Substitutions in a nanobody designed against ribosomal protein bS6

The target was small ribosomal subunit protein bS6 from Selenomonadaceae.

Target sequence: MRKYEVIFIVKPMEEEATNAVIEKFVKLIQTNGGMIDKEDRWGKKRLVYEIKDYTDGYYCLLNVTAEPACMKECDRVMKITDDLLKHMIVRAEELIAAGEKAAAEPEAGEAE

Starting nanobody, numbered sequentially like the target: QVQLQESGGGLVQAGGSLRLSCAASGTDVMMYLMGWYRQAPGKQREWVAGISFSGTTVYADFVKGRFTISRDNAKNTVFLQMNSLKPEDTAVYYCNRLGGGGGGSVGPWGKGTQVTVSS

Folding the sequences together gives this model.
Amino acid sequence: MRKYEVIFIVKPMEEEATNAVIEKFVKLIQTNGGMIDKEDRWGKKRLVYEIKDYTDGYYCLLNVTAEPACMKECDRVMKITDDLLKHMIVRAEELIAAGEKAAAEPEAGEAE
Amino acid sequence: QVQLQESGGGLVQAGGSLRLSCAASGTDVMMYLMGWYRQAPGKQREWVAGISFSGTTVYADFVKGRFTISRDNAKNTVFLQMNSLKPEDTAVYYCNRLGGGGGGSVGPWGKGTQVTVSS
């Protein structure tokens, strides 16, 4: 099992509807063998830019321990959920590897 | 139009401190892994530090507790607090997004901010 961070933005809705969306994904992860290590509801925030014509959204972060297949299913369902404005899933341990890869990319003209 | 603008560099004596800022527009720093990089004259660019969605931080070994990456979501800004600076830290410092799924792109590197540490 690996540690993941899942962040998503729910479109503006009444509180009960927002809670239902969050709980849907919590349950989906658990049903697929994942564990919710932490649920961090950051709340309603003004978006940095408009998404799907909305200017506000409800931010939620989940810390998850799961197999990659669980996260693939979570990603698939999030992509087809109209109530989500945006989502991102990353493995926490890939932070160093991603940074090192980006730093190592060659710049034009330096090979001589 | 994603723009990342580095600032806060300058000339400082060894043992001193600087706080670098990376102001973002057109992108939300909360939705990406964010990082700081540096490039000294004649050397390859190297990763310095990263911060995840949850605020988890990771540092290159050479940092040895001297630098702290953080962010202010309300200002859409990432910071690098640099303490106990050494002449070896002299470089141009850059911030960038670290790929983090969702189709974010690593755009062209910006101009960066020069840090010069005198002995």
């Amino acid at each position: 099992m690996r540690k993941y961070e899942v962040i998503f933005i729910v479109k503006p809705m009444e509180e009960e509807a927002t809670n239902a969306v969050i709980e849907k994904f919590v349950k989906l992860i658990q049903t697929n063998g994942g564990m919710i290590d932490k649920e961090d509801r950051w709340g309603k925030k003004r978006l940095v830019y408009e998404i799907k014509d909305y200017t506000d959204g409800y931010y939620c972060l989940l810390n998850v321990t799961a197999e990659p297949a669980c996260m693939k299913e979570c990603d698939r369902v999030m992509k087809i959920t109209d109530d989500l404005l945006k989502h991102m899933i990353v493995r926490a341990e890939e932070l160093i590897a991603a940074g090192e890869k980006a730093a190592a990319e060659p710049e034009a003209g330096e090979a001589e | 139009q994603v723009q990342l603008q580095e600032s806060g560099g300058g000339l400082v004596q060894a043992g001193g401190s600087l706080r670098l800022s990376c102001a973002a527009s057109g992108t939300d720093v909360m939705m990406y892994l964010m990082g700081w990089y540096r490039q000294a004259p004649g050397k390859q660019r190297e990763w310095v530090a990263g911060i995840s969605f949850s605020g988890t931080t990771v540092y290159a070994d050479f940092v040895k507790g001297r630098f702290t990456i953080s962010r202010d979501n309300a200002k859409n800004t990432v910071f690098l607090q640099m303490n106990s600076l050494k002449p070896e830290d002299t470089a141009v410092y850059y911030c960038n997004r670290l790929g983090g799924g969702g189709g974010g792109s690593v755009g062209p590197w910006g101009k960066g901010t020069q840090v010069t540490v005198s002995s």

All structures and effects reported here were computed rather than measured, and remain unverified predictions.

The first mutant carried L33->P in CDR1, where the leucine lay against target V90 and L95. Predicted affinity was essentially unchanged, and the starting design was retained. Proline touched the same residues, suggesting that a smaller nonpolar side chain sufficed.

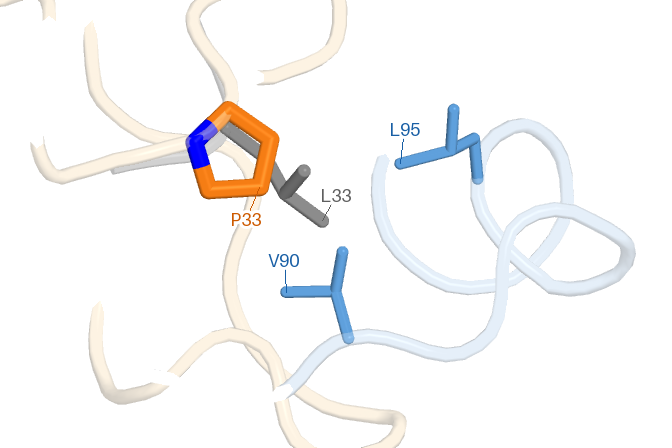
L33->P beside target V90 and L95, with the old side chain gray, the new one orange and target residues blue. Only one of the repeated predictions is pictured each time, with dashes for its possible hydrogen bonds; the text follows the consensus of the predictions, so the two can differ.

The next mutant combined T27->A, Y32->E and L33->V in CDR1. T27 had grazed target V48 and Y49, while Y32 hydrogen-bonded to target K86 and rested on M88. The calculation showed no preference, and the substitutions were dropped. Valine preserved the leucine's contacts, whereas glutamate only brushed K86, so the tyrosine's interactions appeared dispensable in this combination.

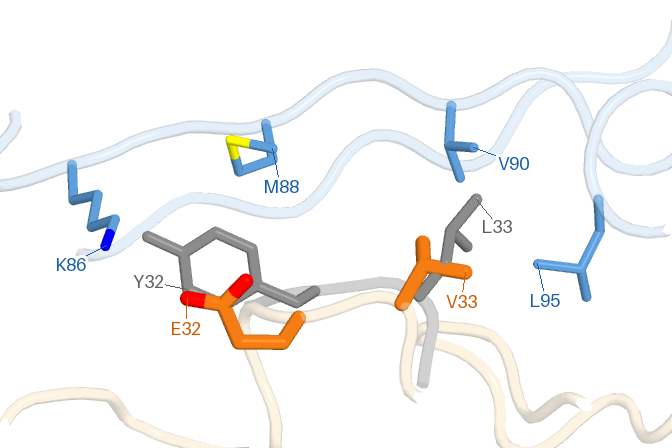
L33->V and Y32->E with target K86, M88, V90 and L95.

G100->R replaced a CDR3 glycine at the fringe of target M88 and V90. The predicted effect was neutral, and glycine stayed. Arginine leaned on M88, but this added contact brought no evident benefit.

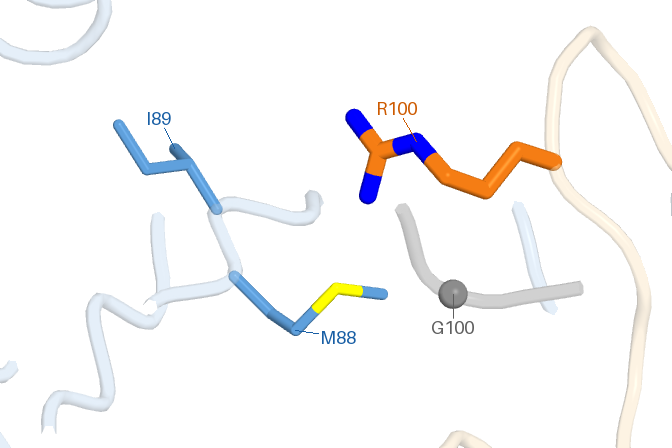
G100->R near target M88 and I89, with the old binder superimposed on the new pose.

F53->K and V58->L in CDR2 were then combined with G100->R. F53 had made a backbone hydrogen bond to target E5 and packed against E5, I7, M88 and V90, while V58 touched target L95 and I96. This mutant was strongly disfavored by the calculation and was discarded. It could not be placed reliably on the target. Since G100->R alone was neutral, the CDR2 changes were implicated, plausibly through burial of lysine's charge among nonpolar strand residues.

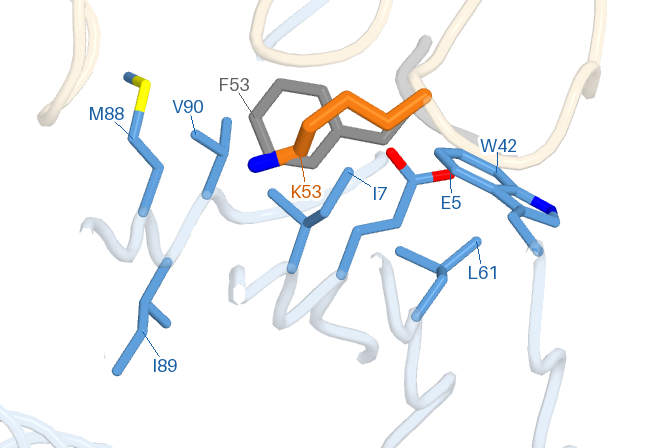
F53->K with target E5, I7, M88, V90 and their neighbors.

Another mutant joined T56->R in CDR2 with G99->R and V106->P in CDR3. T56 had only skimmed target E5 and L95, and the other positions had no lasting contact. The modelled interaction got stronger, making this the best design so far. R56 remained peripheral, but R99 formed a salt bridge with target E112 and a hydrogen bond to the E110 backbone, and P106 met target A102 and E105. Engaging the acidic C-terminal tail may have helped, although no substitution could be credited individually.

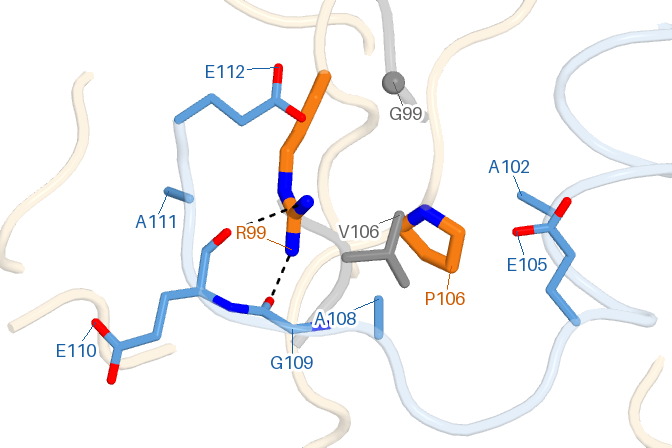
V106->P and G99->R with target A102, E105, E110 and E112.

On that background, S54->F, R99->Q and G101->Y were introduced together. S54 had hydrogen-bonded to target E5 through both backbone and side chain, R99 held the tail, and G101 lightly touched target I89 and V90. Predicted affinity fell sharply, and the mutant was set aside. F54 kept the backbone bond and reached target L61, L62 and N63, Y101 met target D75 and I89, and Q99 had no stable partner. The added aromatic packing may not have compensated for lost polar contacts, particularly the serine hydroxyl's bond to E5.

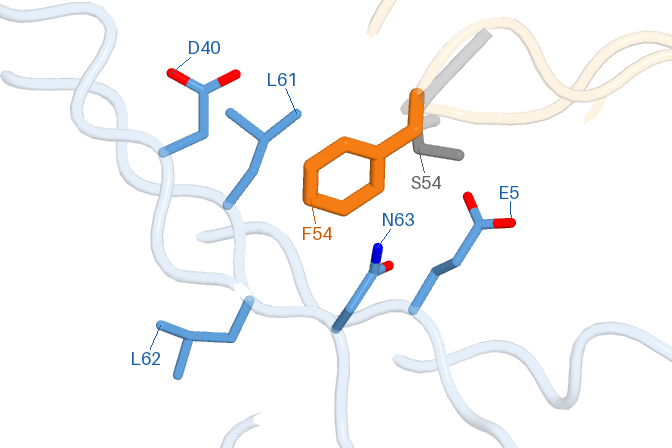
S54->F with target E5, L61, L62 and N63.

G107->L altered a CDR3 glycine that just reached target A108 and G109. The modelled interaction was about as strong as before, so the substitution was not adopted. Leucine found no consistent partner, and weakened packing elsewhere, including that of binder W47 on target I96 and E100, carried no apparent cost.

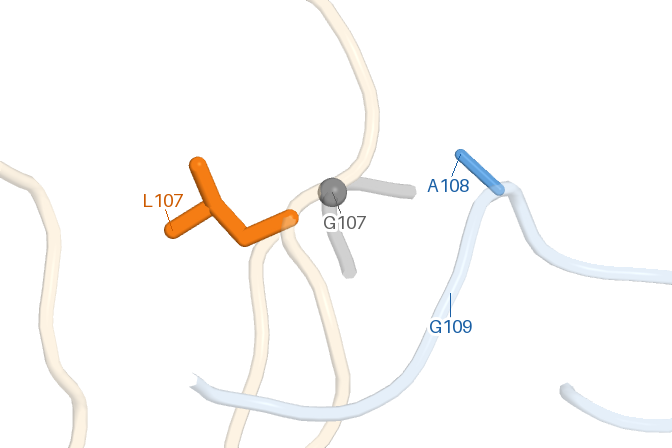
G107->L near target A108 and G109.

F53->L changed the CDR2 residue then seated against target E5, I7, L61, M88, I89 and V90. The substitution was expected to enhance affinity and was carried forward. Leucine retained the backbone bond to E5 and packed on E5, I7 and V90, while binder R99 lost its salt bridge. The reduced contacts did not themselves explain the gain, but a smaller hydrophobic side chain may have fitted the sheet more comfortably.

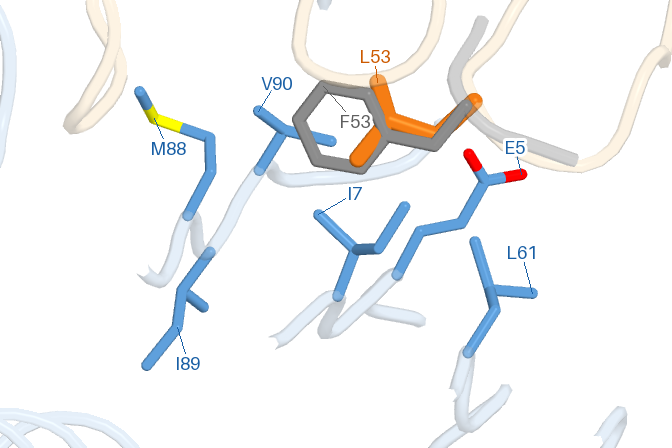
F53->L with target E5, I7, L61, M88, I89 and V90.

M31->W was tested next, at a CDR1 position nestled among target I7, I9, K86 and H87. The predicted effect was strongly negative, and methionine was kept. Tryptophan additionally touched target Y59 and M88, but binder Y32, L53 and N76 lost packing on target M88, E5 and V48, respectively. The rigid ring probably displaced its neighbors at a site that accommodated flexible methionine.

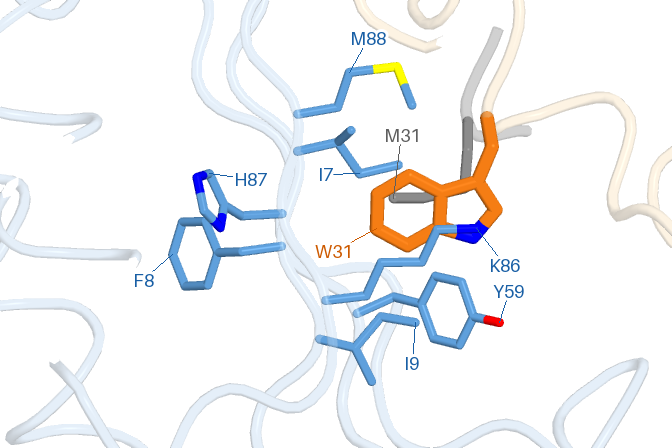
M31->W with target I7, I9, Y59, K86, H87 and M88.

L33->K was combined with R99->K and P108->Y. L33 had packed on target V90, E94 and L95, R99 by now only grazed target E105, and P108 in CDR3 had no regular partner. The modelled interaction became much weaker, and none of these changes was kept. K33 still lay on V90 and L95 and bonded to the target R91 backbone, K99 was unengaged, and Y108 made packing contacts and backbone hydrogen bonds along the tail. Placing a charge where nonpolar proline and valine had been tolerated was a possible cause, though it was not tested alone.

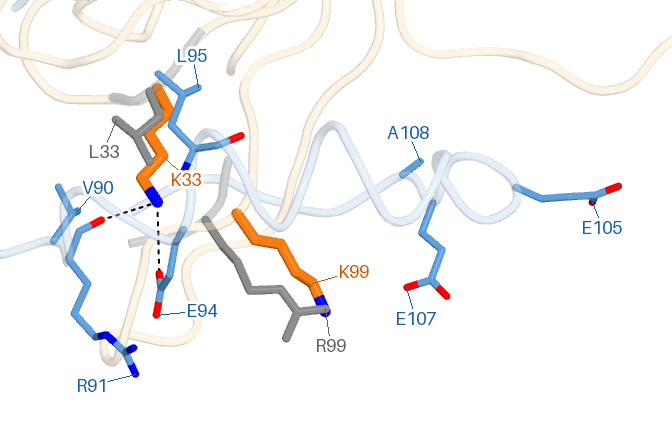
L33->K and R99->K with target V90, R91, L95, E105 and nearby residues.

A further mutant carried I51->V, R99->H and P106->F. I51 in CDR2 had marginal contact with target L95, as did R99 with target E105 and P106 with target A102 and E105. Predicted affinity held steady, leaving the best design so far in place. V51 stayed marginal, and neither H99 nor F106 engaged the target persistently, suggesting that the arginine and proline were not essential on this background.

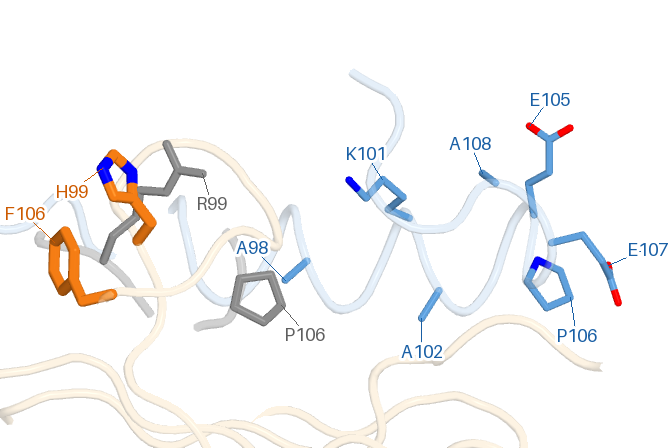
R99->H and P106->F with target A102, E105 and surrounding residues.

R56->Y replaced an arginine that brushed target E5, A92 and L95. The calculation neither favored nor disfavored it, and arginine remained. Tyrosine only skirted A92 and L95, consistent with an edge position that did not require a positive charge.

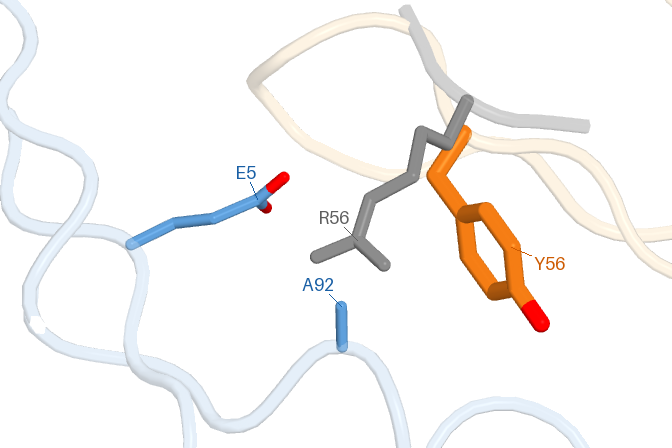
R56->Y near target E5 and A92.

D28->N, L53->R and G104->P were made together. D28 in CDR1 had rested on target V48 and hydrogen-bonded to Y59, L53 lay on target E5, I7 and V90, and G104 in CDR3 was unengaged. The combination was expected to reduce affinity greatly and was abandoned. No dependable binding arrangement emerged. As with lysine, a charge at position 53 may have been incompatible with the hydrophobic patch, but the other substitutions could also have contributed.

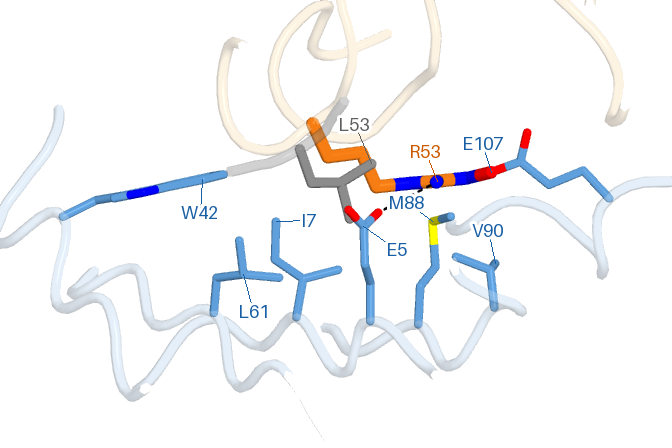
L53->R with target E5, I7, V90 and neighboring residues.

S105->N changed a CDR3 serine in slight contact with target E105. There was no appreciable predicted effect, so serine was retained. Asparagine made no sustained contact, as might be expected in a loosely engaged loop.

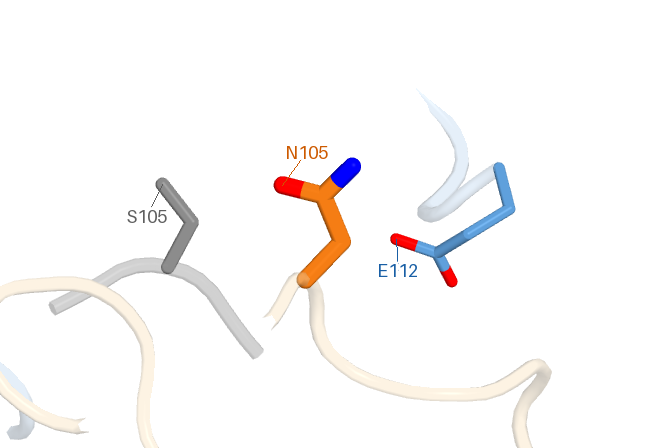
S105->N and target E112, with the old binder superimposed on the new pose.

G103->D replaced a CDR3 glycine that grazed target K101. Predicted affinity stayed level, and the substitution was left out. Despite its complementary charge, aspartate also only grazed the lysine, and a new bond from binder R56 to the target A92 backbone gave no evident advantage.

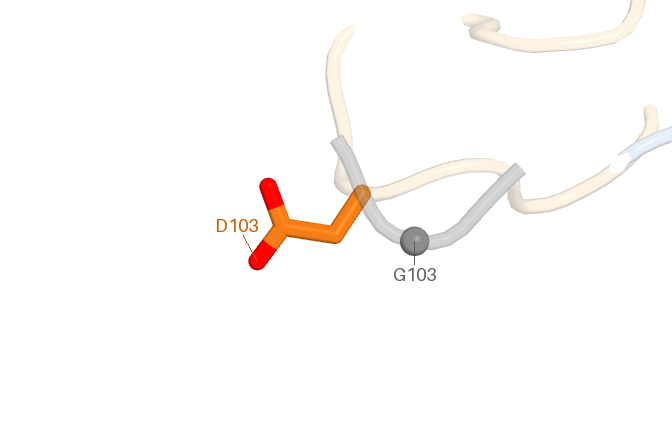
G103->D, with the old binder superimposed on the new pose and no target residue close enough to draw.

M30->G removed a CDR1 side chain that packed against target W42, K45 and Y59. The mutant was favored by the calculation and became the best design so far. Glycine made only faint contact with target I7 and W42, while binder M31 regained packing on Y59. Less bulk or greater backbone freedom may have let the loop settle more closely.

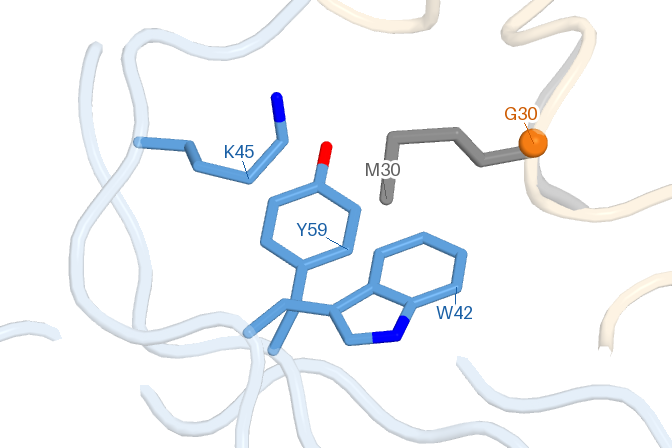
M30->G with target W42, K45 and Y59.

The best design overall carried M30->G, F53->L, T56->R, G99->R and V106->P. Its interface was modelled with confidence, and its predicted affinity was much higher than that of the starting nanobody.

Final sequence: QVQLQESGGGLVQAGGSLRLSCAASGTDVGMYLMGWYRQAPGKQREWVAGISLSGRTVYADFVKGRFTISRDNAKNTVFLQMNSLKPEDTAVYYCNRLRGGGGGSPGPWGKGTQVTVSS

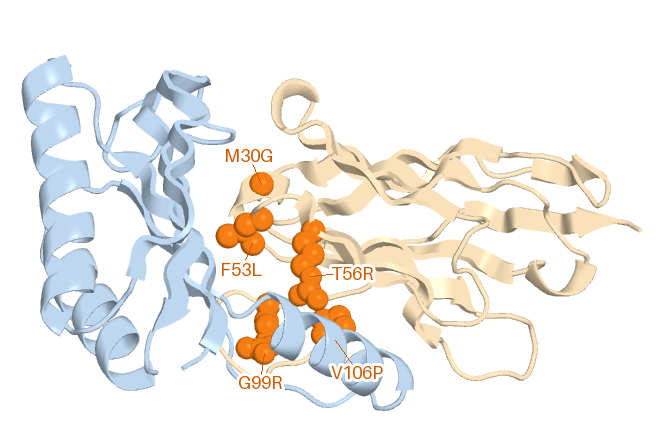
The final complex, with the target pale blue, the binder pale orange and side chains that differ from the start shown as orange spheres.

Taken together, the predictions favored a binder that covered the target's sheet with moderately sized nonpolar residues and supplied hydrogen bonds to target E5. Binder position 53 was best served by leucine against target I7, L61 and V90, flanked by S52 and S54 bonding to E5. Position 31 favored flexible methionine against target I7, I9, Y59, K86 and H87, with glycine preferred to methionine at position 30. Position 33 accepted leucine, valine or proline beside target L95. Binder D28 bonded to target Y59 and Y32 rested on M88, while binder Y37, W47, V58 and L98 packed along the helical stretch from target L95 to A103.

The calculations argued against tryptophan at binder position 31 and, less certainly because other substitutions accompanied them, against positive charges at 33 or 53 and phenylalanine at 54. Position 56 and much of CDR3 were tolerant, and contacts with the target's acidic tail did not persist. Additional contacts alone were a poor guide, since both single substitutions that raised predicted affinity made a side chain smaller.